Tuning a nanobody against a PqqD family protein

The target, a PqqD family protein from unclassified Elusimicrobiota, possibly a single domain of it: MHIKQAKNIAWRIIEGNAYIVNTQASCLHSLDETGTAVWRGIAGRNIEFEKLLDKIHGEFEVDKETLRADLVEFVGELKDKGLVEVLDGK

The starting nanobody: QVQLVESGGGLVQAGGSLRLSCAASGFELRRQISAWYRQAPGKEREWVAAIGPYYGFRKYADSVKGRFTISRDNAKNTVYLQMNSLKPEDTAVYYCYVSKFFRYWGQGTQVTVSA

Predicted starting complex, target first:
């Protein structure tokens, strides 16, 4: 599973928090510190889920399986809000 | 979808008490930090109180210590702010805040404290 930034997304980091807008939907979303770290791992690239998980796990003191469950849920929310695309395999 | 619904605001005389509630849906409050913020007219939004996940911690701004108490009812998925010994300077719109990757705010509830 690979994750990449969706089309028509503008974003910036302000005081450690990512602010993300879908320019066609005009919806603004803001992320906390952990969500911002995940977003920085996705933005501008096409990242495999396990590589993203390992990166975030190296940055935060959290049990890896707990982080995996939370990250699956968060990526699902990002996809549902039109902020990322989730790509199978190839 | 995460939704936060605040209630319990109103008009009260100085020295009185109010209890604010923030009911959450689509989100388990016990697993994350929840907080209250307030914004008085012409001022920036300021932090008031926070409660940690499970039963980790409770913290307060100096201006409300000893008067305000934050609590959570996990069965109702609701966070509360008990406000005692209210002062006119406590007049503000009070906002519920939670985060889990995304940051979520309620719409606010007005508290007005008359002299």

The site combines target helices (Thr34, Gly35, Val38, Asp70, Glu73, Phe74, Glu77, Leu78, Lys81), strands (Asn17, Tyr19, His29, Ser30, Leu31) and loops (Asp32, Leu83). The binder meets it through residues 99 to 104 of its CDR3 loop. Numbering runs sequentially along each chain, without an antibody scheme.

All structures and outcomes here come from comparing computed models, and none is measured. Every swap is in the binder, and each variant is built on the baseline, the best design up to that point.

Is this binder improved by p.Arg31Tyr, p.Phe101Leu, p.Phe102Leu and p.Tyr104Ser?

Result: It appears not; predicted binding worsens, and no reliable pose emerges. In the baseline, binder Phe101 rests against target Thr34, Gly35, Val38, Asp70 and Phe74, while Phe102 lies against target His29, Leu31, Phe74, Glu77, Leu78, Lys81 and Leu83. Leucine is hydrophobic but may cover these surfaces less well than a flat ring.

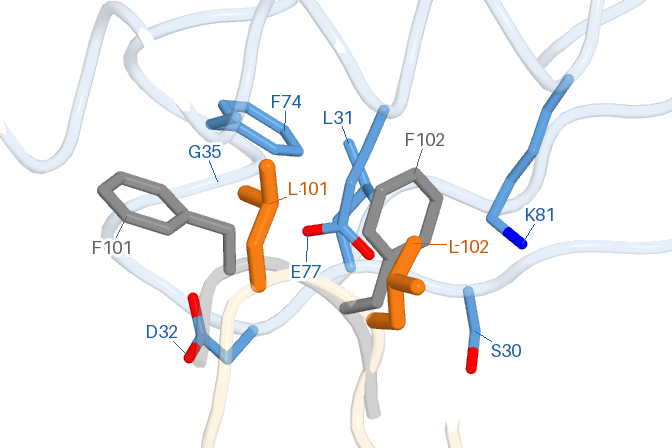
Swaps p.Phe101Leu and p.Phe102Leu on the earlier pose, with old side chains gray, new ones orange and target residues, including Leu31 and Phe74, blue. Each close-up shows one of several predicted models, with close polar atoms joined by dashes; the text counts only contacts that most of the models share.

Does the variant with p.Arg31Gln, p.Ser99Pro, p.Phe101Gly and p.Phe102Arg retain, exceed or fall short of the baseline's binding?

Result: It is predicted to fall short, with its placement uncertain. Proline lacks the hydroxyl of binder Ser99, which hydrogen-bonds to target Asp32. Glycine removes one ring, and arginine brings charge to the largely hydrophobic patch under the other.

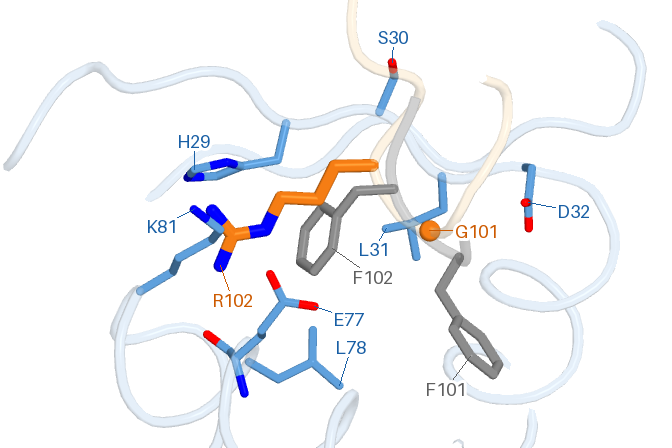
Swaps p.Phe102Arg and p.Phe101Gly on the earlier pose, with target Leu31, Glu77 and Lys81.

Do p.Ser99Phe, p.Phe101Tyr, p.Phe102Leu and p.Arg103Lys disrupt association with the target?

Result: Yes, modelled association suffers, and the binder finds no dependable position. Binder Arg103 hydrogen-bonds to target Tyr19, which the shorter lysine may not reach. Phenylalanine at 99 also puts a bulky nonpolar group where serine served target Asp32.

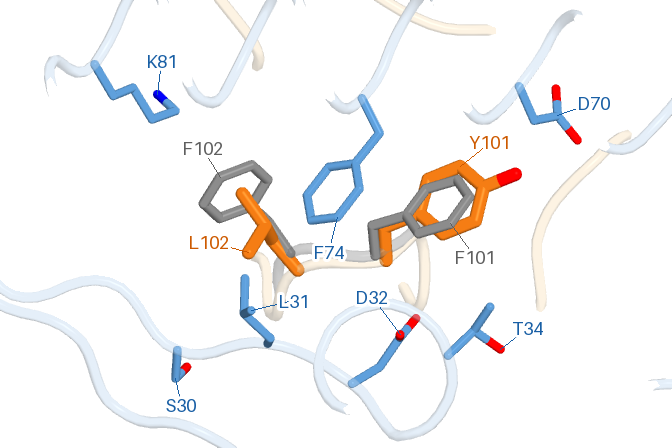
Swaps p.Phe101Tyr and p.Phe102Leu on the earlier pose, with target Asp32, Asp70 and Phe74.

Do p.Ser99Asp, p.Phe101Val, p.Phe102Leu and p.Arg103Lys improve the binder?

Result: Apparently not; expected binding drops, without a trustworthy pose. Both binder rings give way to smaller side chains, and aspartate at 99 could repel target Asp32, the serine's former partner.

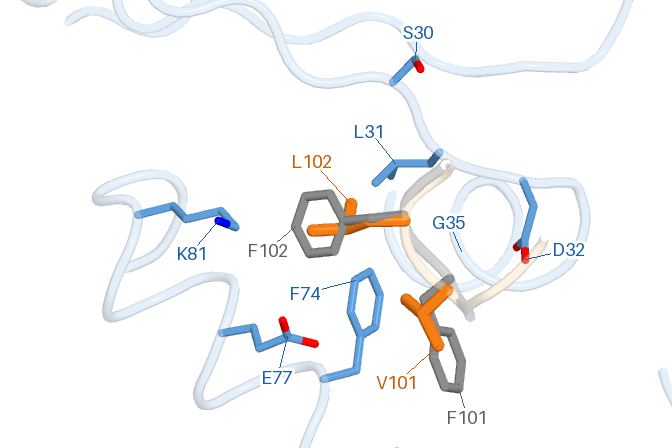
Swaps p.Phe102Leu and p.Phe101Val on the earlier pose, with target Leu31, Gly35 and Phe74.

How does p.Phe101Ser compare with the baseline?

Result: It falls short in the prediction, and its docking is unresolved. This lone swap isolates binder position 101. Serine could in principle keep the backbone hydrogen bonds to target Asp32, so the likely loss is the ring's fit between target Gly35 and Phe74.

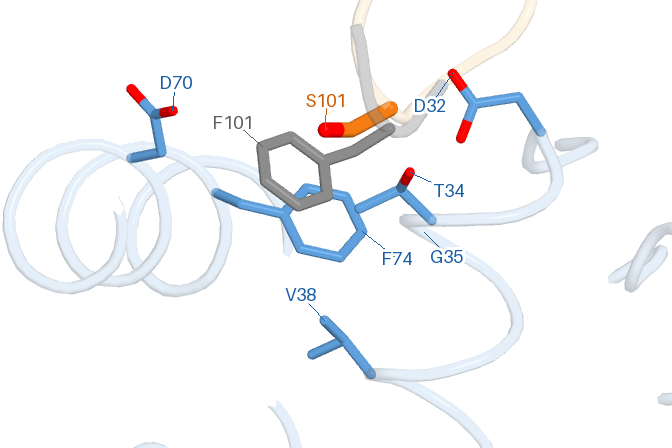
Swap p.Phe101Ser with target Gly35, Val38 and Phe74.

Is association disrupted by p.Ser99Asn, p.Phe101Tyr, p.Phe102Ile and p.Tyr104His?

Result: Yes, predicted association weakens, leaving no clear binding mode. Branched isoleucine may fit poorly where binder Phe102 lay, and histidine may miss the hydrogen bond from binder Tyr104 to target Glu77. The combination hides which matters.

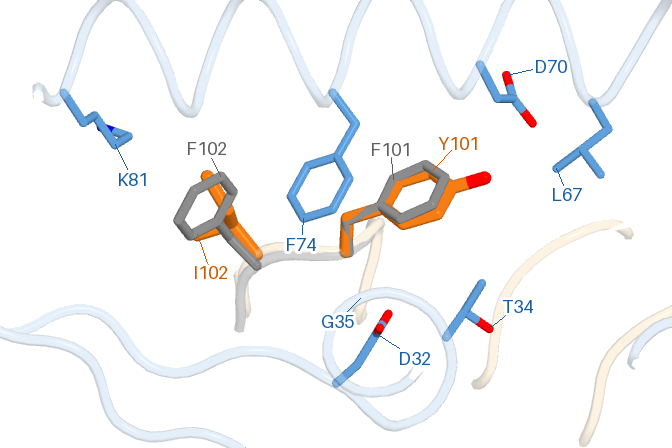
Swaps p.Phe101Tyr and p.Phe102Ile with target Asp70, Phe74 and Lys81.

Is the binder better with p.Arg31Asn, p.Phe102Gly, p.Arg103Thr and p.Tyr104Leu?

Result: It appears not; modelled binding declines, and the pose is doubtful. Binder Phe101 stays, but evidently cannot compensate. Glycine leaves nothing to cover target Leu31 and Phe74, and the side chains that bonded to target Tyr19 and Glu77 go too.

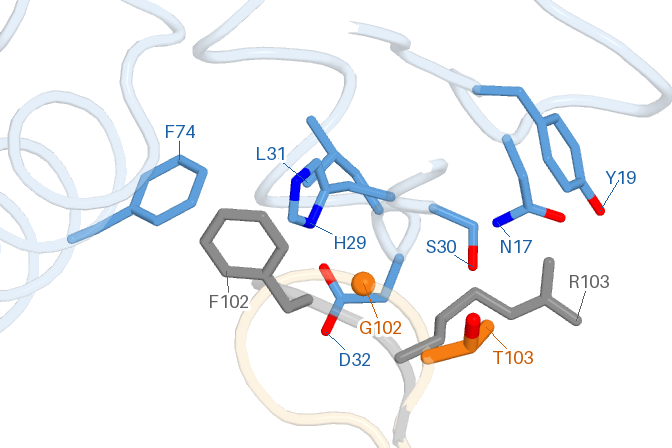
Swaps p.Phe102Gly and p.Arg103Thr on the earlier pose, with target Tyr19, Leu31 and Phe74.

Does p.Phe101Asp match, beat or trail the baseline?

Result: It is predicted to trail, with no convincing placement. As with serine, the ring's nonpolar contacts are presumably lost. A negative charge beside target Asp32 and Asp70 may add a further penalty.

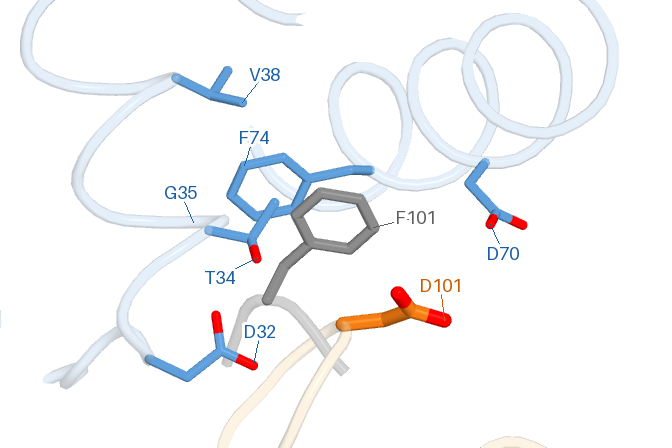
Swap p.Phe101Asp with target Asp32, Asp70 and Phe74.

Do p.Lys100Ser, p.Phe101Tyr, p.Phe102Tyr and p.Arg103Lys disturb association?

Result: Yes, computed association worsens, and the binder's position is unsettled. Both rings survive, though each gains a hydroxyl that may be hard to accommodate. Serine also cannot replace the salt bridges from binder Lys100 to target Asp70 and Glu73.

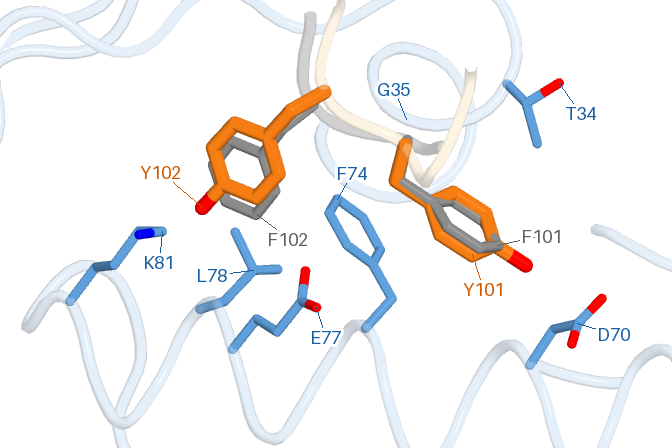
Swaps p.Phe101Tyr and p.Phe102Tyr with target Asp70, Phe74 and Leu78.

Is this binder improved by p.Ile33Asn, p.Arg58Lys, p.Lys100Arg and p.Arg103Gln?

Result: It appears so, by a large predicted margin, and all four swaps enter the baseline. Binder Arg100 keeps the salt bridges to target Asp70 and Glu73, and its broad guanidinium group may suit the paired acids. Binder Gln103 gives up target Asn17 and Tyr19 but keeps the backbone hydrogen bond to target Ser30 and still touches Leu31 and Asp32.

Elsewhere, binder Arg31, which only grazed target Asp70, gains a salt bridge to Glu73. Binder Phe102 loses target Leu78, and binder Tyr104 loses its bond to target Glu77. Binder positions 33 and 58 make no lasting contact before or after. No single swap can take the credit.

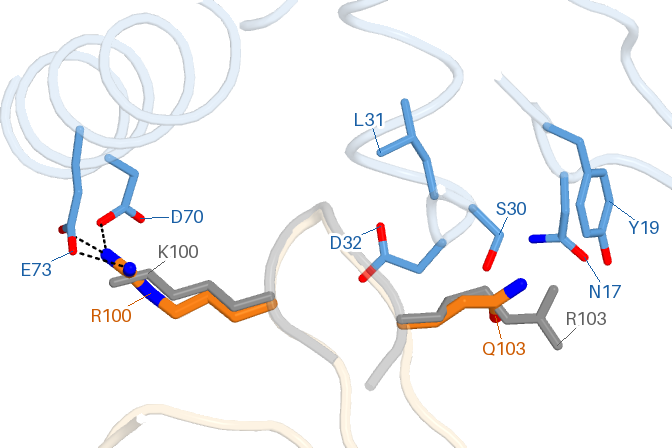
Swaps p.Arg103Gln and p.Lys100Arg with target Tyr19, Ser30, Asp70 and Glu73.

Where do p.Arg31Tyr, p.Ser99Gln, p.Phe102Met and p.Tyr104Leu stand against the baseline?

Result: They fall far short in predicted binding, and no reliable pose remains. Tyrosine cannot form binder Arg31's salt bridge to target Glu73. Glutamine may be too long for serine's place by target Asp32, and flexible methionine may fill Phe102's patch poorly.

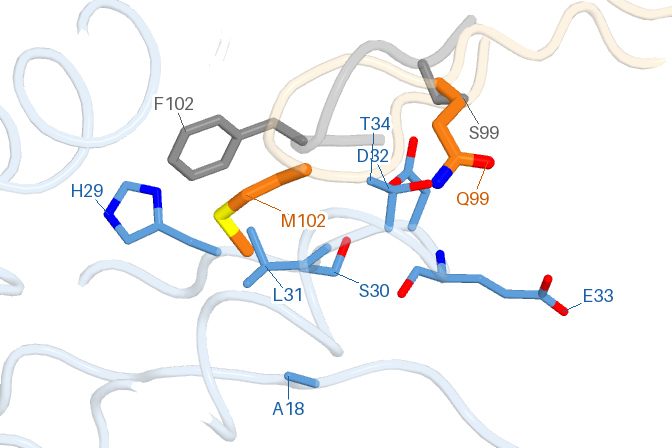
Swaps p.Phe102Met and p.Ser99Gln on the earlier pose, with target His29, Leu31 and Asp32.

Does p.Arg30Ser disrupt association?

Result: Yes, association is predicted to weaken, so the swap is set aside. Neither residue at this binder CDR1 position touches the target consistently, and the contacts offer no explanation.

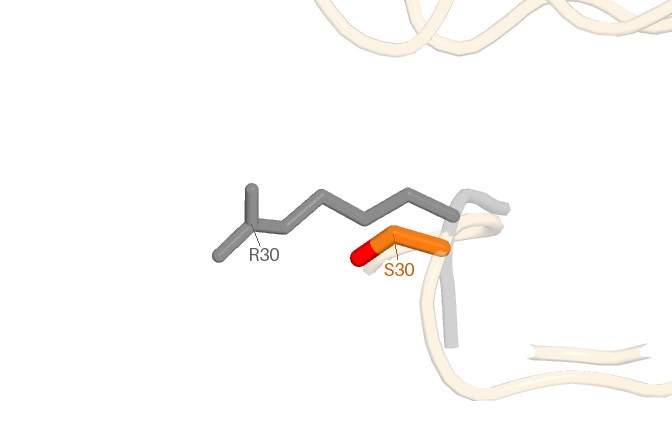
Swap p.Arg30Ser, with no target residue near enough to draw.

Do p.Pro53Leu, p.Ser99Ala, p.Arg100Lys and p.Phe102Tyr improve the binder?

Result: It appears not; predicted binding worsens sharply, and the pose becomes uncertain. Binder Pro53 had no stable contact, and lysine at 100 made the salt bridges in the starting design. Likelier suspects are the hydroxyl lost beside target Asp32 and the one added to binder Phe102's ring.

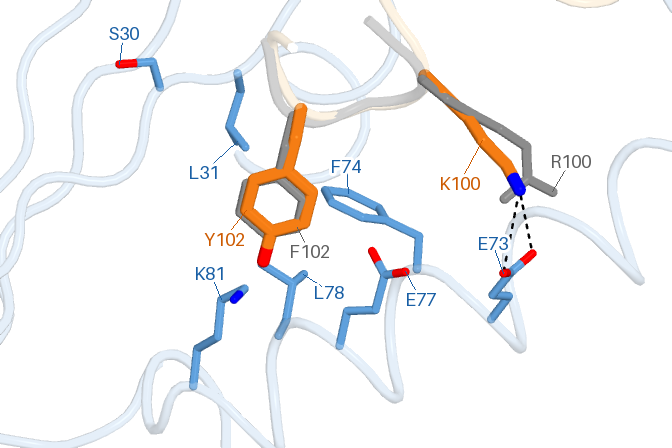
Swaps p.Phe102Tyr and p.Arg100Lys with target Leu31, Glu73 and Phe74.

Does p.Gln32Phe retain, exceed or fall short of the baseline's binding?

Result: It exceeds it in the prediction and is carried forward. Binder position 32, in CDR1, has no persistent target contact either way. The ring might steady the binder's loops, but the contacts do not account for the gain.

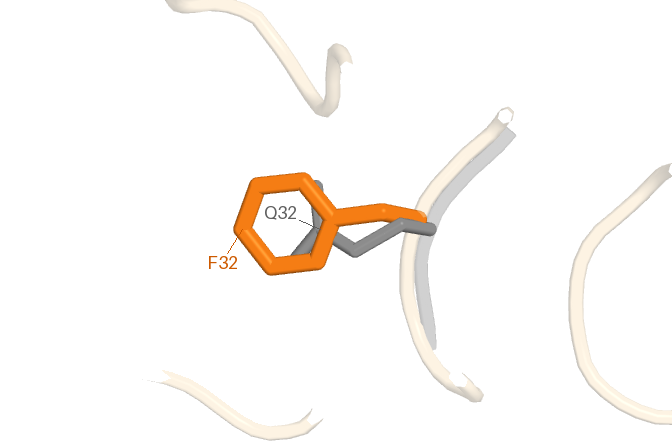
Swap p.Gln32Phe, with no target residue close enough to show.

Is association disrupted by p.Tyr97Arg, p.Arg100His, p.Phe101Tyr and p.Phe102His?

Result: Yes, severely in the model, with no credible docking. Binder Tyr97 only brushed target Asp32. Histidine, short and mostly neutral, probably cannot sustain the salt bridges to target Asp70 and Glu73, and both rings beside target Phe74 become more polar.

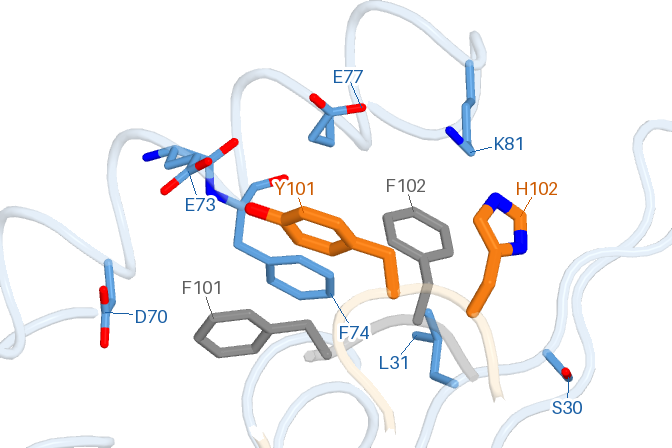
Swaps p.Phe101Tyr and p.Phe102His with target Leu31, Asp70 and Phe74.

Is this binder improved by p.Arg30Ser, p.Gly52Tyr, p.Tyr55Gly and p.Phe57Pro?

Result: It appears so; predicted binding improves, and all four are kept. None of these CDR1 and CDR2 positions holds a target contact before or after, so any effect is presumably indirect. Since p.Arg30Ser alone hurt an earlier baseline, either its effect depends on context or the CDR2 swaps outweigh it.

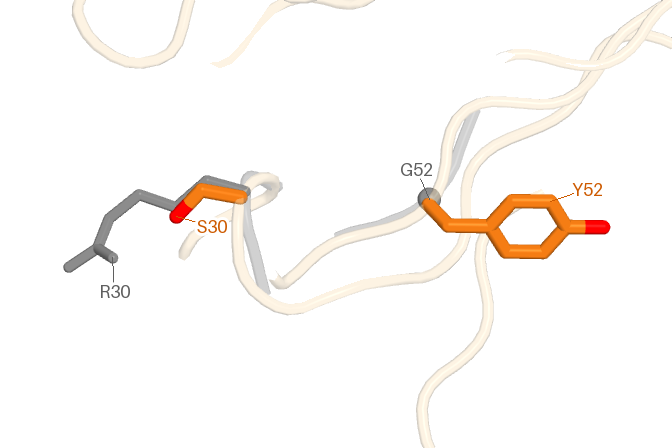
Swaps p.Arg30Ser and p.Gly52Tyr, with no target residue within drawing range.

That variant is the best overall, predicted to bind far better than the start, though its modelled interface is only moderately certain. It carries p.Arg30Ser, p.Gln32Phe, p.Ile33Asn, p.Gly52Tyr, p.Tyr55Gly, p.Phe57Pro, p.Arg58Lys, p.Lys100Arg and p.Arg103Gln.

The final sequence: QVQLVESGGGLVQAGGSLRLSCAASGFELSRFNSAWYRQAPGKEREWVAAIYPYGGPKKYADSVKGRFTISRDNAKNTVYLQMNSLKPEDTAVYYCYVSRFFQYWGQGTQVTVSA

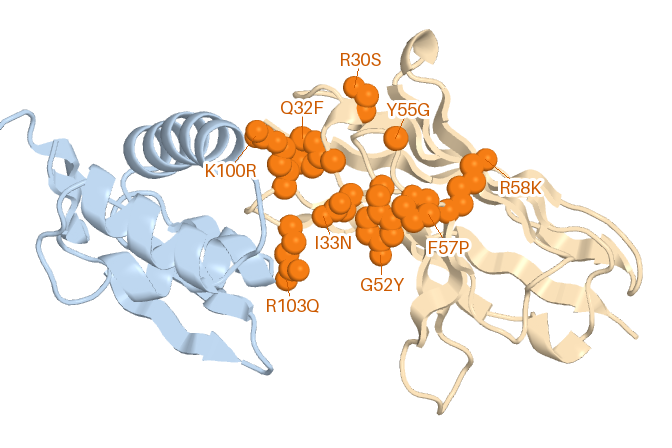
The final complex, with the target pale blue, the binder pale orange and side chains changed from the start as orange spheres.

The predictions favor phenylalanines at binder positions 101 and 102, both against target Phe74. The evidence is firmest at 101, since 102 never changes alone. They also favor arginines at binder 31 and 100 facing the target's acidic helix, with both reaching Glu73 and Arg100 also reaching Asp70. A small hydrogen-bonding serine at binder 99 suits target Asp32. Glutamine serves at binder 103, keeping the backbone bond to target Ser30 without needing Tyr19.

Changes outside the contact surface can help or hurt. What the predictions disfavor is shrinking either ring or making it polar or charged, along with combinations that remove the serine or the positive charge facing the target's acids.